The residue to notice first on this target is a phenylalanine in a loop, with arginines close by on both sides. It offers a binder a greasy, aromatic surface to cover, in a neighborhood that carries positive charge. The target is a subtilisin inhibitor domain-containing protein from *Streptosporangium*, and the binder discussed here is a 66-residue minibinder built from three helices.

Target sequence: MPIVPGPVRPIGVRPPSRARAFVLTFARGESPTPVTRHVLLTCDPPKGTHLDPVGACGALVSAKGDPGSLAPLSGVVCTMRYDPVTVTATGTWDGRFVRFVKTYGSGCSLYAATGAVFSFGERSPR

Starting binder: SVKEEKKEAISILKEMMKEIKKMMKKNPKKGKERNRKMYQALQEAKAFLRRIEAMTDEEFDEYLEQ

Modelled complex:
């Protein structure tokens, strides 16, 4: 006797495939080019060329796949020096196309705002 | 291994490109700006894929350690 869930999908109908994958880029300055670093990240499962895919995916899940909604780290203090960096995230998250581009005032500011997600094996920010 | 990591990176890029192509086909009337950004993303991913495929295992290993 088949058990049919309430108003959800009938037996034999599967939801669309829902990849969670990004190409992440880093560039010095206020432009996303020239790109000096490319990083591949998947979530569910967390994989890719990223140095901490588990940590990055945890942060992105909490932000519902939107890098612009990442929760800033607490307790990070940055100098006032303007040494801009620009990052991008381009890919797919649960059937949505995502394109994120943002300039941060410094590598420290980037780290404070994005944590593990845009930490491409850089030396610790100051 | 480096060889396995390179194969995985290639697989990730190819799968992401398939998903974007599928989205463009299913939603051709979604805003012209979003379709243009998807096409641009495909060209960028293709260029990156070609770069990875042209790398030796040693070059790829150096690339990961930057």
């Amino acid at each position: 006797m088949p058990i049919v869930p309430g108003p959800v999908r009938p037996i034999g109908v599967r939801p669309p495939s829902r990849a969670r994958a990004f190409v992440l880029t880093f560039a010095r300055g206020e432009s996303p080019t020239p790109v000096t670093r490319h990083v591949l990240l998947t979530c569910d499962p967390p994989k890719g060329t990223h140095l901490d895919p588990v940590g990055a995916c945890g942060a992105l899940v909490s932000a519902k796949g939107d890098p612009g909604s990442l929760a800033p780290l607490s307790g990070v203090v940055c100098t006032m020096r303007y040494d801009p960096v620009t990052v991008t995230a381009t890919g797919t998250w649960d059937g949505r196309f995502v394109r994120f581009v943002k300039t941060y005032g410094s590598g420290c500011s980037l780290y404070a705002a994005t944590g593990a997600v845009f930490s491409f094996g850089e030396r610790s920010p100051r | 291994s480096v060889k396995e990591e390179k194969k995985e990176a290639i697989s990730i890029l190819k799968e992401m490109m398939k998903e974007i192509k599928k989205m463009m086909k299913k939603n051709p009337k979604k805003g012209k700006e979003r379709n243009r950004k998807m096409y641009q993303a495909l060209q960028e991913a293709k260029a990156f894929l070609r770069r990875i495929e042209a790398m030796t295992d040693e070059e790829f290993d150096e690339y990961l350690e930057q």

That phenylalanine is the target's Phe97, between Arg96 and Arg99. In the starting design, the binder's helices 1 and 2 both reached it: Ile20 and Met23 from helix 1, and Lys37, Met38 and Ala41 from helix 2, while the side chain of the binder's Arg34 hydrogen-bonded to Phe97's backbone. Further along, the binder's Met16 sat on the target's Ala21, Phe22 and Val23, and Phe48 covered the target's His38 and Leu40. Two salt bridges framed the site, from the binder's Glu8 to the target's Lys47 and from the binder's Glu44 to the target's Arg99. On helix 3, Tyr63 met the target's His38 and Leu64 met its Thr49.

Every structure and every binding effect described below was predicted by computation, not measured. Each mutant was made from the best design so far, which I call the baseline, and a mutant replaced the baseline only if it was predicted to bind better.

### Mutant 1: Lys37Gln

Lys37 is on the binder's helix 2, where its side chain lay against the target's Phe97. The mutation swapped a long, positively charged side chain for a shorter, neutral one that is still polar.

Predicted binding was improved, so Gln37 entered the baseline. The new side chain kept its contact with Phe97 and also touched the target's Arg99. A likely reason is charge: lysine and arginine repel each other, and glutamine removes that conflict. The binder's Glu19 also gained a hydrogen bond to the target's Ser17, and Arg34 now packed against Phe97.

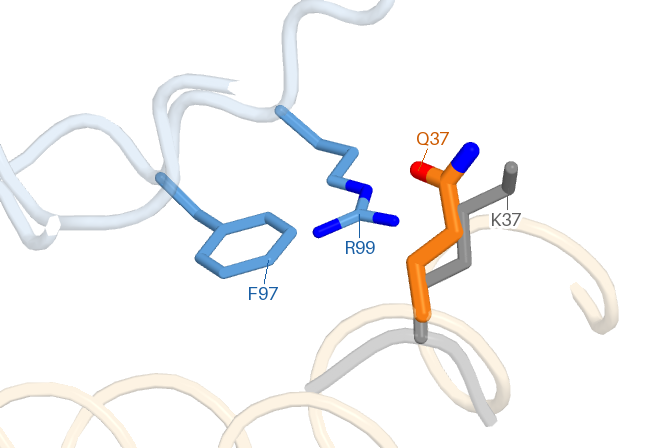
Lys37Gln on the binder, with the old side chain in gray, the new one in orange, and the target's Phe97 and Arg99 in blue. The close-ups each come from a single predicted structure, whose polar contacts are dashed; the discussion ignores those that don't recur across predictions.

### Mutant 2: Glu19Gln

Glu19, on the binder's helix 1, hydrogen-bonded to the target's Ser17 and packed against Ser17 and Ala19. Glutamine is nearly the same size but has no charge.

Predicted binding was essentially unchanged, and the baseline stayed put. Gln19 gave up those contacts and rested on the target's Pro16 instead, joined there by the binder's Glu15. The old and new contacts may have been worth about the same, which would suggest that the charge at position 19 mattered little.

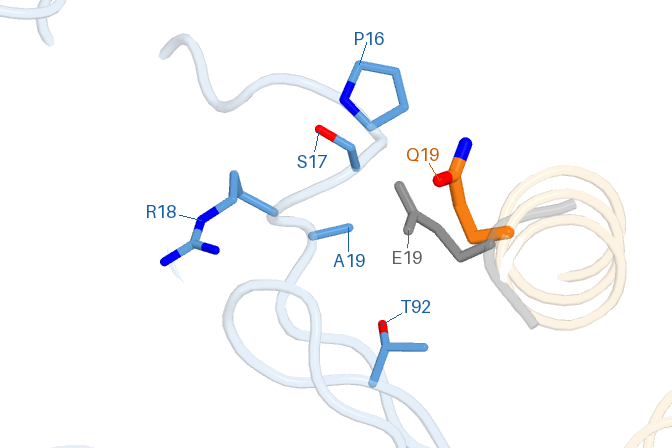
Glu19Gln on the binder, near the target's Pro16, Ser17, Arg18, Ala19 and Thr92.

### Mutant 3: Leu64Asp

Leu64 is on the binder's helix 3, near the end of the chain, and packed against the target's Thr49. The mutation put a short, negatively charged side chain in place of a greasy one.

This was computed to be unfavorable, and the baseline was kept. Asp64 had only slight contact with the target's Thr49 and Leu51. The probable cost was the loss of leucine's nonpolar packing, with no charged partner seen for the aspartate. New contacts elsewhere, including the binder's Phe48 on the target's Val39, did not make up for it.

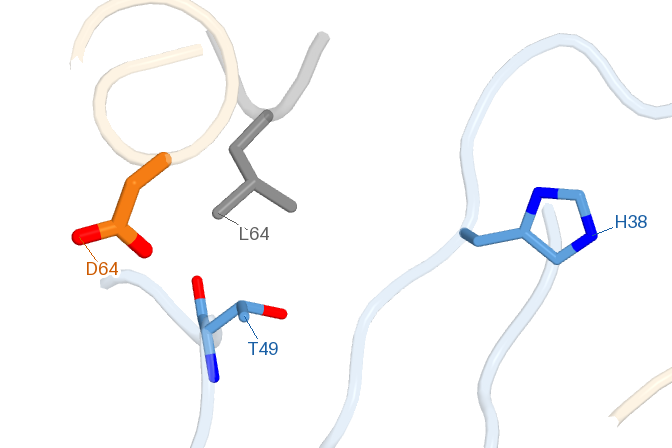
Leu64Asp on the binder, with the target's His38 and Thr49.

### Mutant 4: Glu19Leu/Phe48Glu/Tyr63Leu

Three binder positions changed together. Glu19 contacted the target's Ser17 and Ala19; Phe48, on helix 2, packed against the target's Val23, His38 and Leu40; Tyr63, on helix 3, packed against His38.

The combination was computed to be strongly unfavorable, so the baseline did not move. The model could no longer place the binder with confidence, which leaves no new contacts to interpret. Putting a charge where Phe48 had met mostly nonpolar residues is a plausible contributor, but the three mutations were not separated.

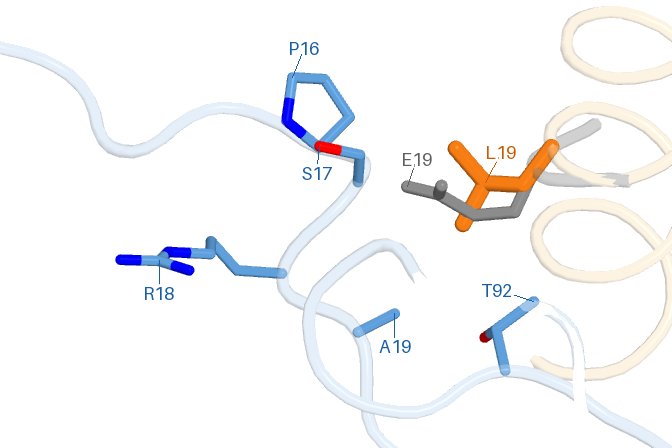
Glu19Leu on the binder, near the target's Pro16, Ser17, Arg18, Ala19 and Thr92.

### Mutant 5: Met16Trp

Met16, in the middle of the binder's helix 1, packed against the target's Ala21, Phe22, Val23 and Gly91. Tryptophan is also largely nonpolar, but much bulkier, and its ring can form a hydrogen bond.

Predicted binding was unchanged to within a small margin, and methionine stayed in the baseline. Trp16 hydrogen-bonded to the backbone of the target's Ala21 and packed against Ala21, Val23, Thr90 and Gly91. Meanwhile the binder's Glu19 lost its contacts with Ser17 and Ala19, and Ala41 moved from Phe97 to Thr90. The gains and losses may simply have balanced.

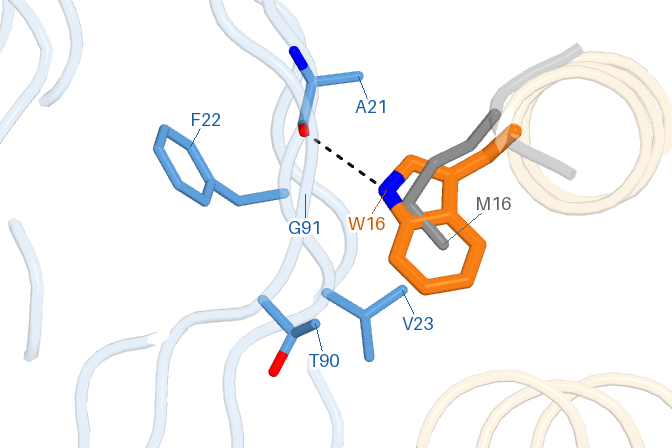
Met16Trp on the binder, with the target's Ala21, Phe22, Val23, Thr90 and Gly91.

### Mutant 6: Ile20Asp/Arg34Glu/Tyr63Thr

In the baseline, the binder's Ile20 (helix 1) and Arg34 (helix 2) both packed against the target's Phe97, while Tyr63 (helix 3) packed against the target's His38. The first mutation replaced a greasy side chain with a charged one, the second reversed a charge, and the third removed an aromatic ring.

Predicted binding was greatly reduced, and the baseline stood. Once more the model gave no trustworthy placement. Losing nonpolar contact with Phe97 at position 20 may have contributed, though the result belongs to all three mutations together.

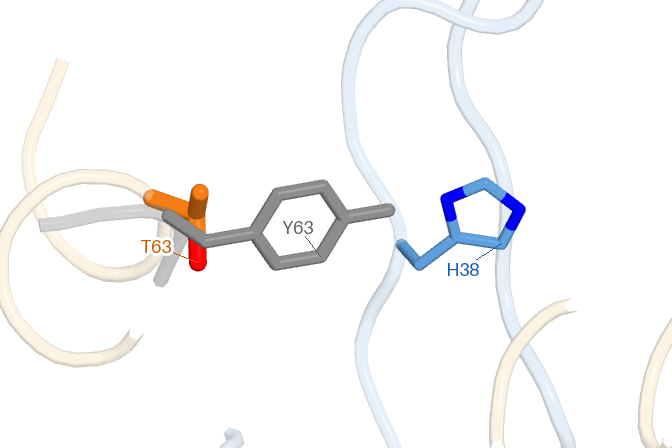
Tyr63Thr on the binder, laid onto the earlier design's pose, with the target's His38.

### Mutant 7: Glu44Asp

Glu44, on the binder's helix 2, formed a salt bridge with the target's Arg99. Aspartate carries the same charge on a side chain one carbon shorter.

The mutant scored no clear change in predicted binding, and glutamate remained in the baseline. Asp44 still made the salt bridge to Arg99, and the preserved charge pairing probably explains the flat result. Some contacts shifted on helix 1: the binder's Glu15 and Glu19 moved onto the target's Pro16, while Met16 lost Gly91.

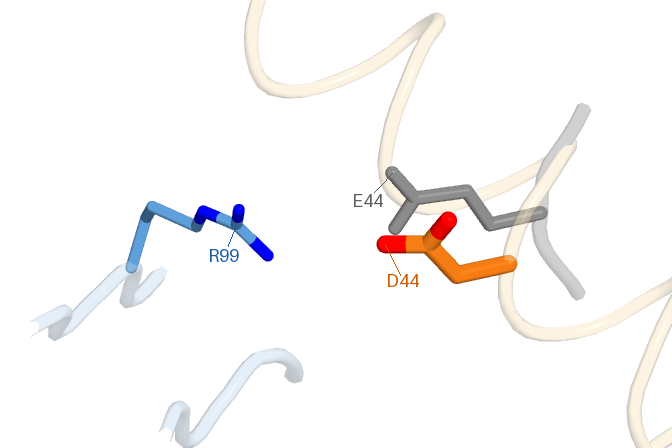
Glu44Asp on the binder, with the target's Arg99.

### Mutant 8: Met38Ile

Met38, on the binder's helix 2, packed against the target's Phe97. Isoleucine is also nonpolar, but branched and less flexible.

Predicted binding held level, so the baseline was retained. Ile38 still covered Phe97, and the binder's Ile20 picked up the target's Gly91 and Thr92 as Met16 let go of Gly91. One nonpolar side chain seems to have stood in for another here.

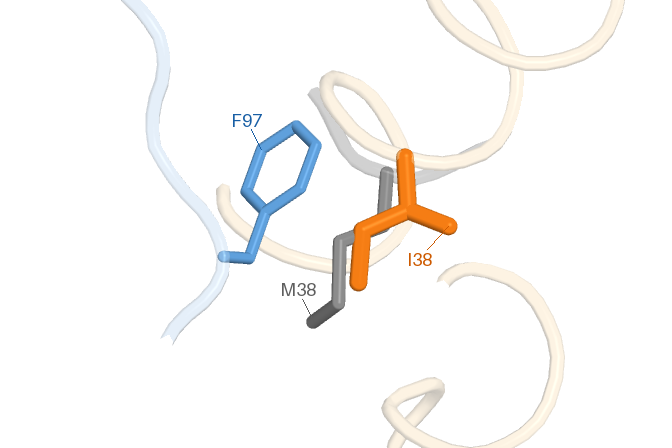
Met38Ile on the binder, with the target's Phe97.

### Mutant 9: Leu13Tyr/Met23His/Phe60Tyr

Leu13 and Met23 are on the binder's helix 1. Leu13 packed against the target's Leu40, and Met23 against Thr92, Gly95, Arg96 and Phe97. Phe60, on helix 3, had only slight contact with the target's Thr49.

The trio was computed to be very unfavorable, and the baseline was unaffected. No reliable placement came out of the model. Histidine is more polar than methionine and would suit the surface of Phe97 less well, but nothing here isolates it from the two tyrosines.

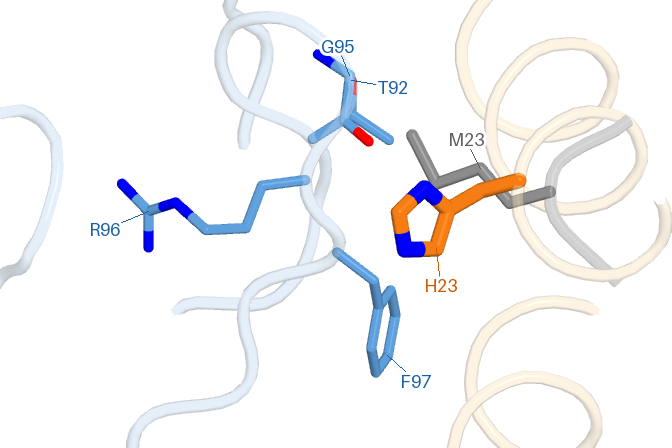
Met23His on the binder, laid onto the earlier design's pose, with the target's Thr92, Gly95, Arg96 and Phe97.

### Mutant 10: Met16Ile/Glu44Leu/Tyr63Phe

Here the binder's Met16 packed against the target's Ala21, Phe22, Val23 and Gly91, Glu44 held its salt bridge with Arg99, and Tyr63 packed against His38. Each was replaced by a nonpolar residue.

Predicted binding was about where it had been, and none of the three mutations was adopted. Ile16 kept Ala21 and Phe22, Phe63 kept His38, and Leu44 made no lasting contact with the target. The retained nonpolar contacts may have helped offset the missing salt bridge, but with three mutations at once that remains a guess.

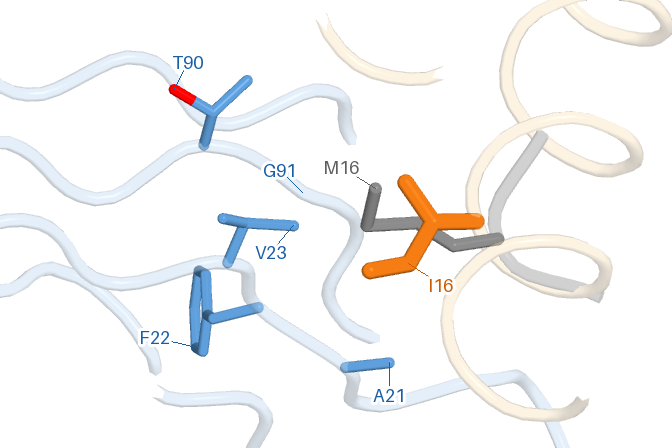
Met16Ile on the binder, with the target's Ala21, Phe22, Val23, Thr90 and Gly91.

### Mutant 11: Glu5Leu/Lys18Arg/Gln37Glu

Glu5 and Lys18, both on the binder's helix 1, had no steady contact with the target. Gln37, on helix 2, touched the target's Phe97 and Arg99.

The set left predicted binding unchanged, and Gln37 stayed in the baseline. Leu5 only brushed the target's Gly48, and Arg18 stayed free of the target. Glu37 kept Phe97 but lost its contact with Arg99, despite the opposite charges. The contacts do not show whether any one of these mutations helped or hurt.

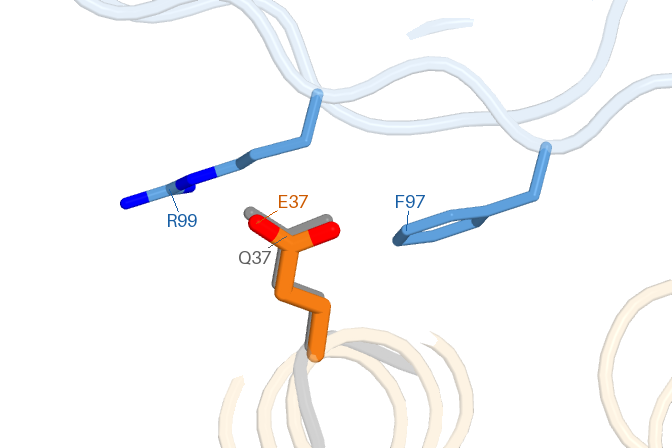
Gln37Glu on the binder, with the target's Phe97 and Arg99.

### Mutant 12: Lys14Glu/Glu19Gln/Arg51Tyr

Lys14, on the binder's helix 1, and Arg51, on helix 2, made no steady contact with the target. Glu19 had its hydrogen bond to Ser17 and its packing against Ser17 and Ala19.

Predicted binding was improved, and all three mutations joined the baseline. Tyr51 now packed against the target's His38, the binder's Phe48 added Val39, Gln19 moved to Pro16, and Glu14 stayed clear of the target. Glu19Gln alone had made no real difference, so the new aromatic contact from Tyr51 is a reasonable candidate for the gain. Neither it nor Lys14Glu was tested alone.

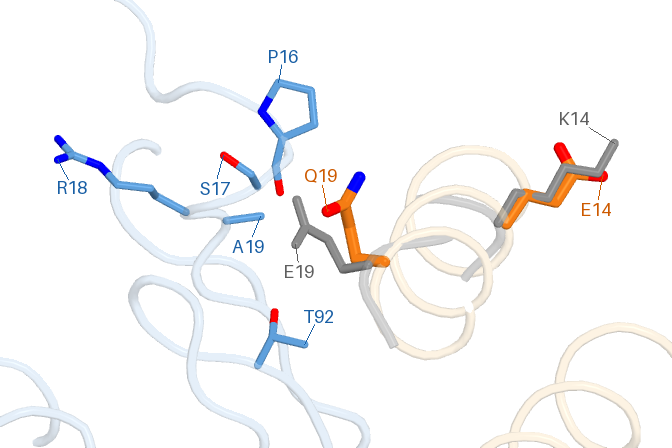
Glu19Gln and Lys14Glu on the binder, near the target's Pro16, Ser17, Arg18, Ala19 and Thr92.

### Mutant 13: Ala41Glu

Ala41, on the binder's helix 2, packed its small side chain against the target's Phe97. Glutamate is both larger and charged.

This single mutation was computed to be severely unfavorable, and alanine stayed in the baseline. The model lost confidence in the binder's placement altogether. The likely problem was too much bulk, a charge against a nonpolar surface, or both.

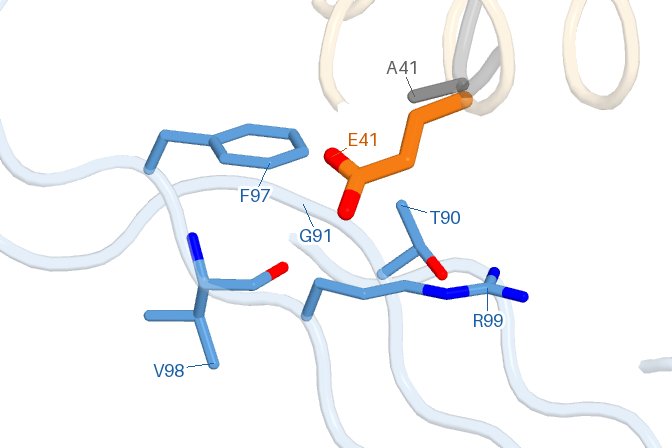
Ala41Glu on the binder, laid onto the earlier design's pose, with the target's Thr90, Gly91, Phe97, Val98 and Arg99.

### Mutant 14: Glu65Asn

Glu65, near the end of the binder's helix 3, made only slight contact with the target's Arg123. Asparagine is shorter and neutral.

Predicted binding did not shift appreciably, and the baseline stayed as it was. Asn65 made a similarly faint contact, this time with the target's Arg126. A side chain this loosely engaged probably had little to lose.

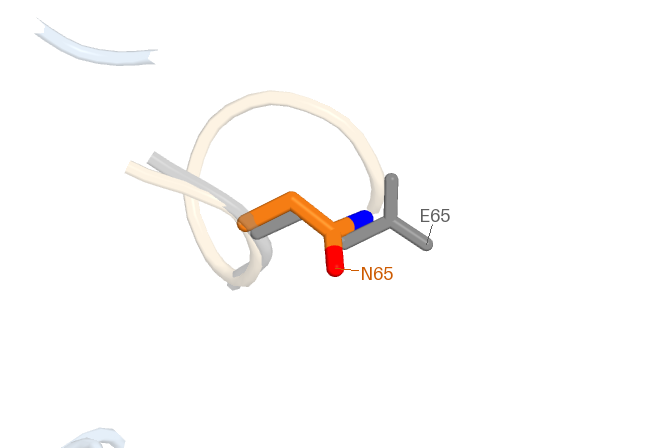
Glu65Asn on the binder, where no target residue is close enough to be drawn.

### Mutant 15: Lys21Arg/Met23Leu/Glu65Asn

Lys21, on the binder's helix 1, had no steady contact with the target. Met23 packed against the target's Thr92, Gly95, Arg96 and Phe97, and Glu65 lightly touched Arg123.

Together they left predicted binding unchanged, so the baseline carried on. Leu23 kept Gly95 and Phe97 but gave up Thr92 and Arg96, while Arg21 and Asn65 made no steady contact. Leucine's nonpolar character may have been enough to hold the Phe97 side of the contact.

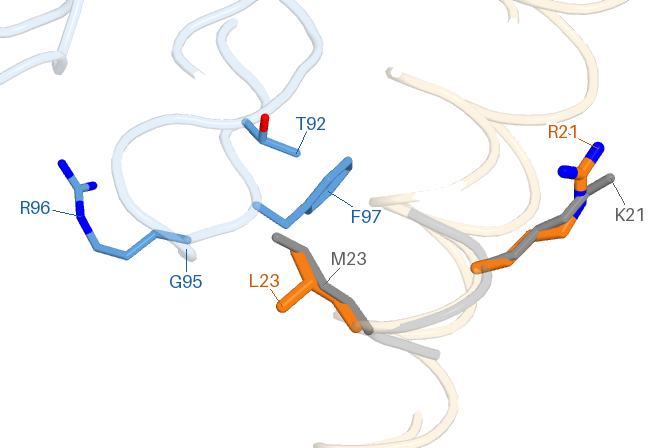
Met23Leu and Lys21Arg on the binder, with the target's Thr92, Gly95, Arg96 and Phe97.

### Mutant 16: Glu44Pro

Position 44 lies within the binder's helix 2, where Glu44 held its salt bridge to the target's Arg99. Proline has no charge and fits poorly inside a helix.

Predicted binding was heavily reduced, and glutamate was kept. Pro44 only skimmed the target's Val23, Thr25 and His38. The binder's Gln37 lost both Phe97 and Arg99, and Tyr63 lost a hydrogen bond to Thr49. Since the salt bridge had also vanished in the Glu44Leu combination without a predicted loss, disruption of the helix is the likelier cause.

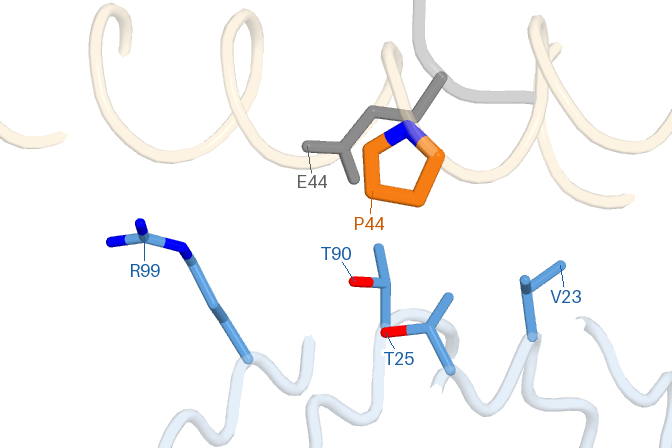
Glu44Pro on the binder, with the target's Val23, Thr25, Thr90 and Arg99.

### Where the design ended up

The best design overall was mutant 12, which carries Lys37Gln, Lys14Glu, Glu19Gln and Arg51Tyr relative to the start. Its predicted binding was far better than the starting design's, and the model was confident in its interface.

Final binder: SVKEEKKEAISILEEMMKQIKKMMKKNPKKGKERNRQMYQALQEAKAFLRYIEAMTDEEFDEYLEQ

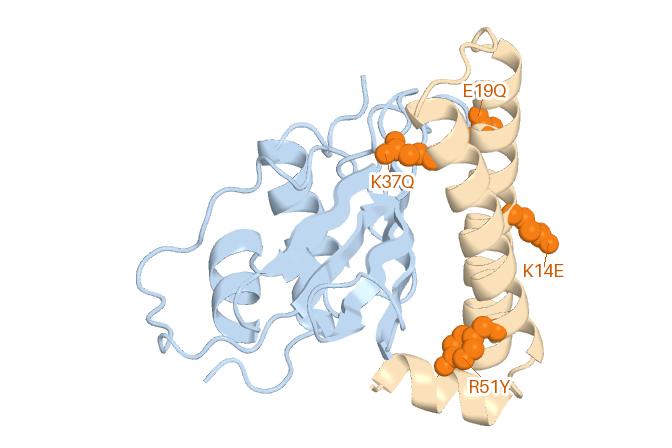
The whole final complex, with the target in pale blue, the binder in pale orange, and the side chains that differ from the start as orange spheres.

### What this target wants from a binder

The predictions favor a nonpolar cover over the target's Phe97. Binder positions 20, 23 and 38 supply it, and methionine, leucine or isoleucine looked interchangeable where they were tried, at 23 and 38. Position 41 needs to stay small, since glutamate there was predicted to be very costly on its own. At position 37, next to Arg99, glutamine was favored over lysine; glutamate looked tolerable, though only in a combination.

Along the target's Ala21 to Val23 strand, position 16 accepted methionine, tryptophan and, in a combination, isoleucine. Around His38, the predictions lean toward aromatic side chains at 48, 51 and 63. Phenylalanine could replace tyrosine at 63 within a combination, while leucine and threonine there appeared only in combinations that failed badly, so the evidence is suggestive. Leucine at 64 was favored over aspartate beside Thr49.

An acidic residue at 44 can pair with Arg99, but that salt bridge did not look essential. An intact helix did matter there, so proline is best avoided. Position 19 took glutamate or glutamine equally well. The general caution is to keep charges off the nonpolar contacts, and to expect little from swaps at positions that hardly meet the target, such as 65.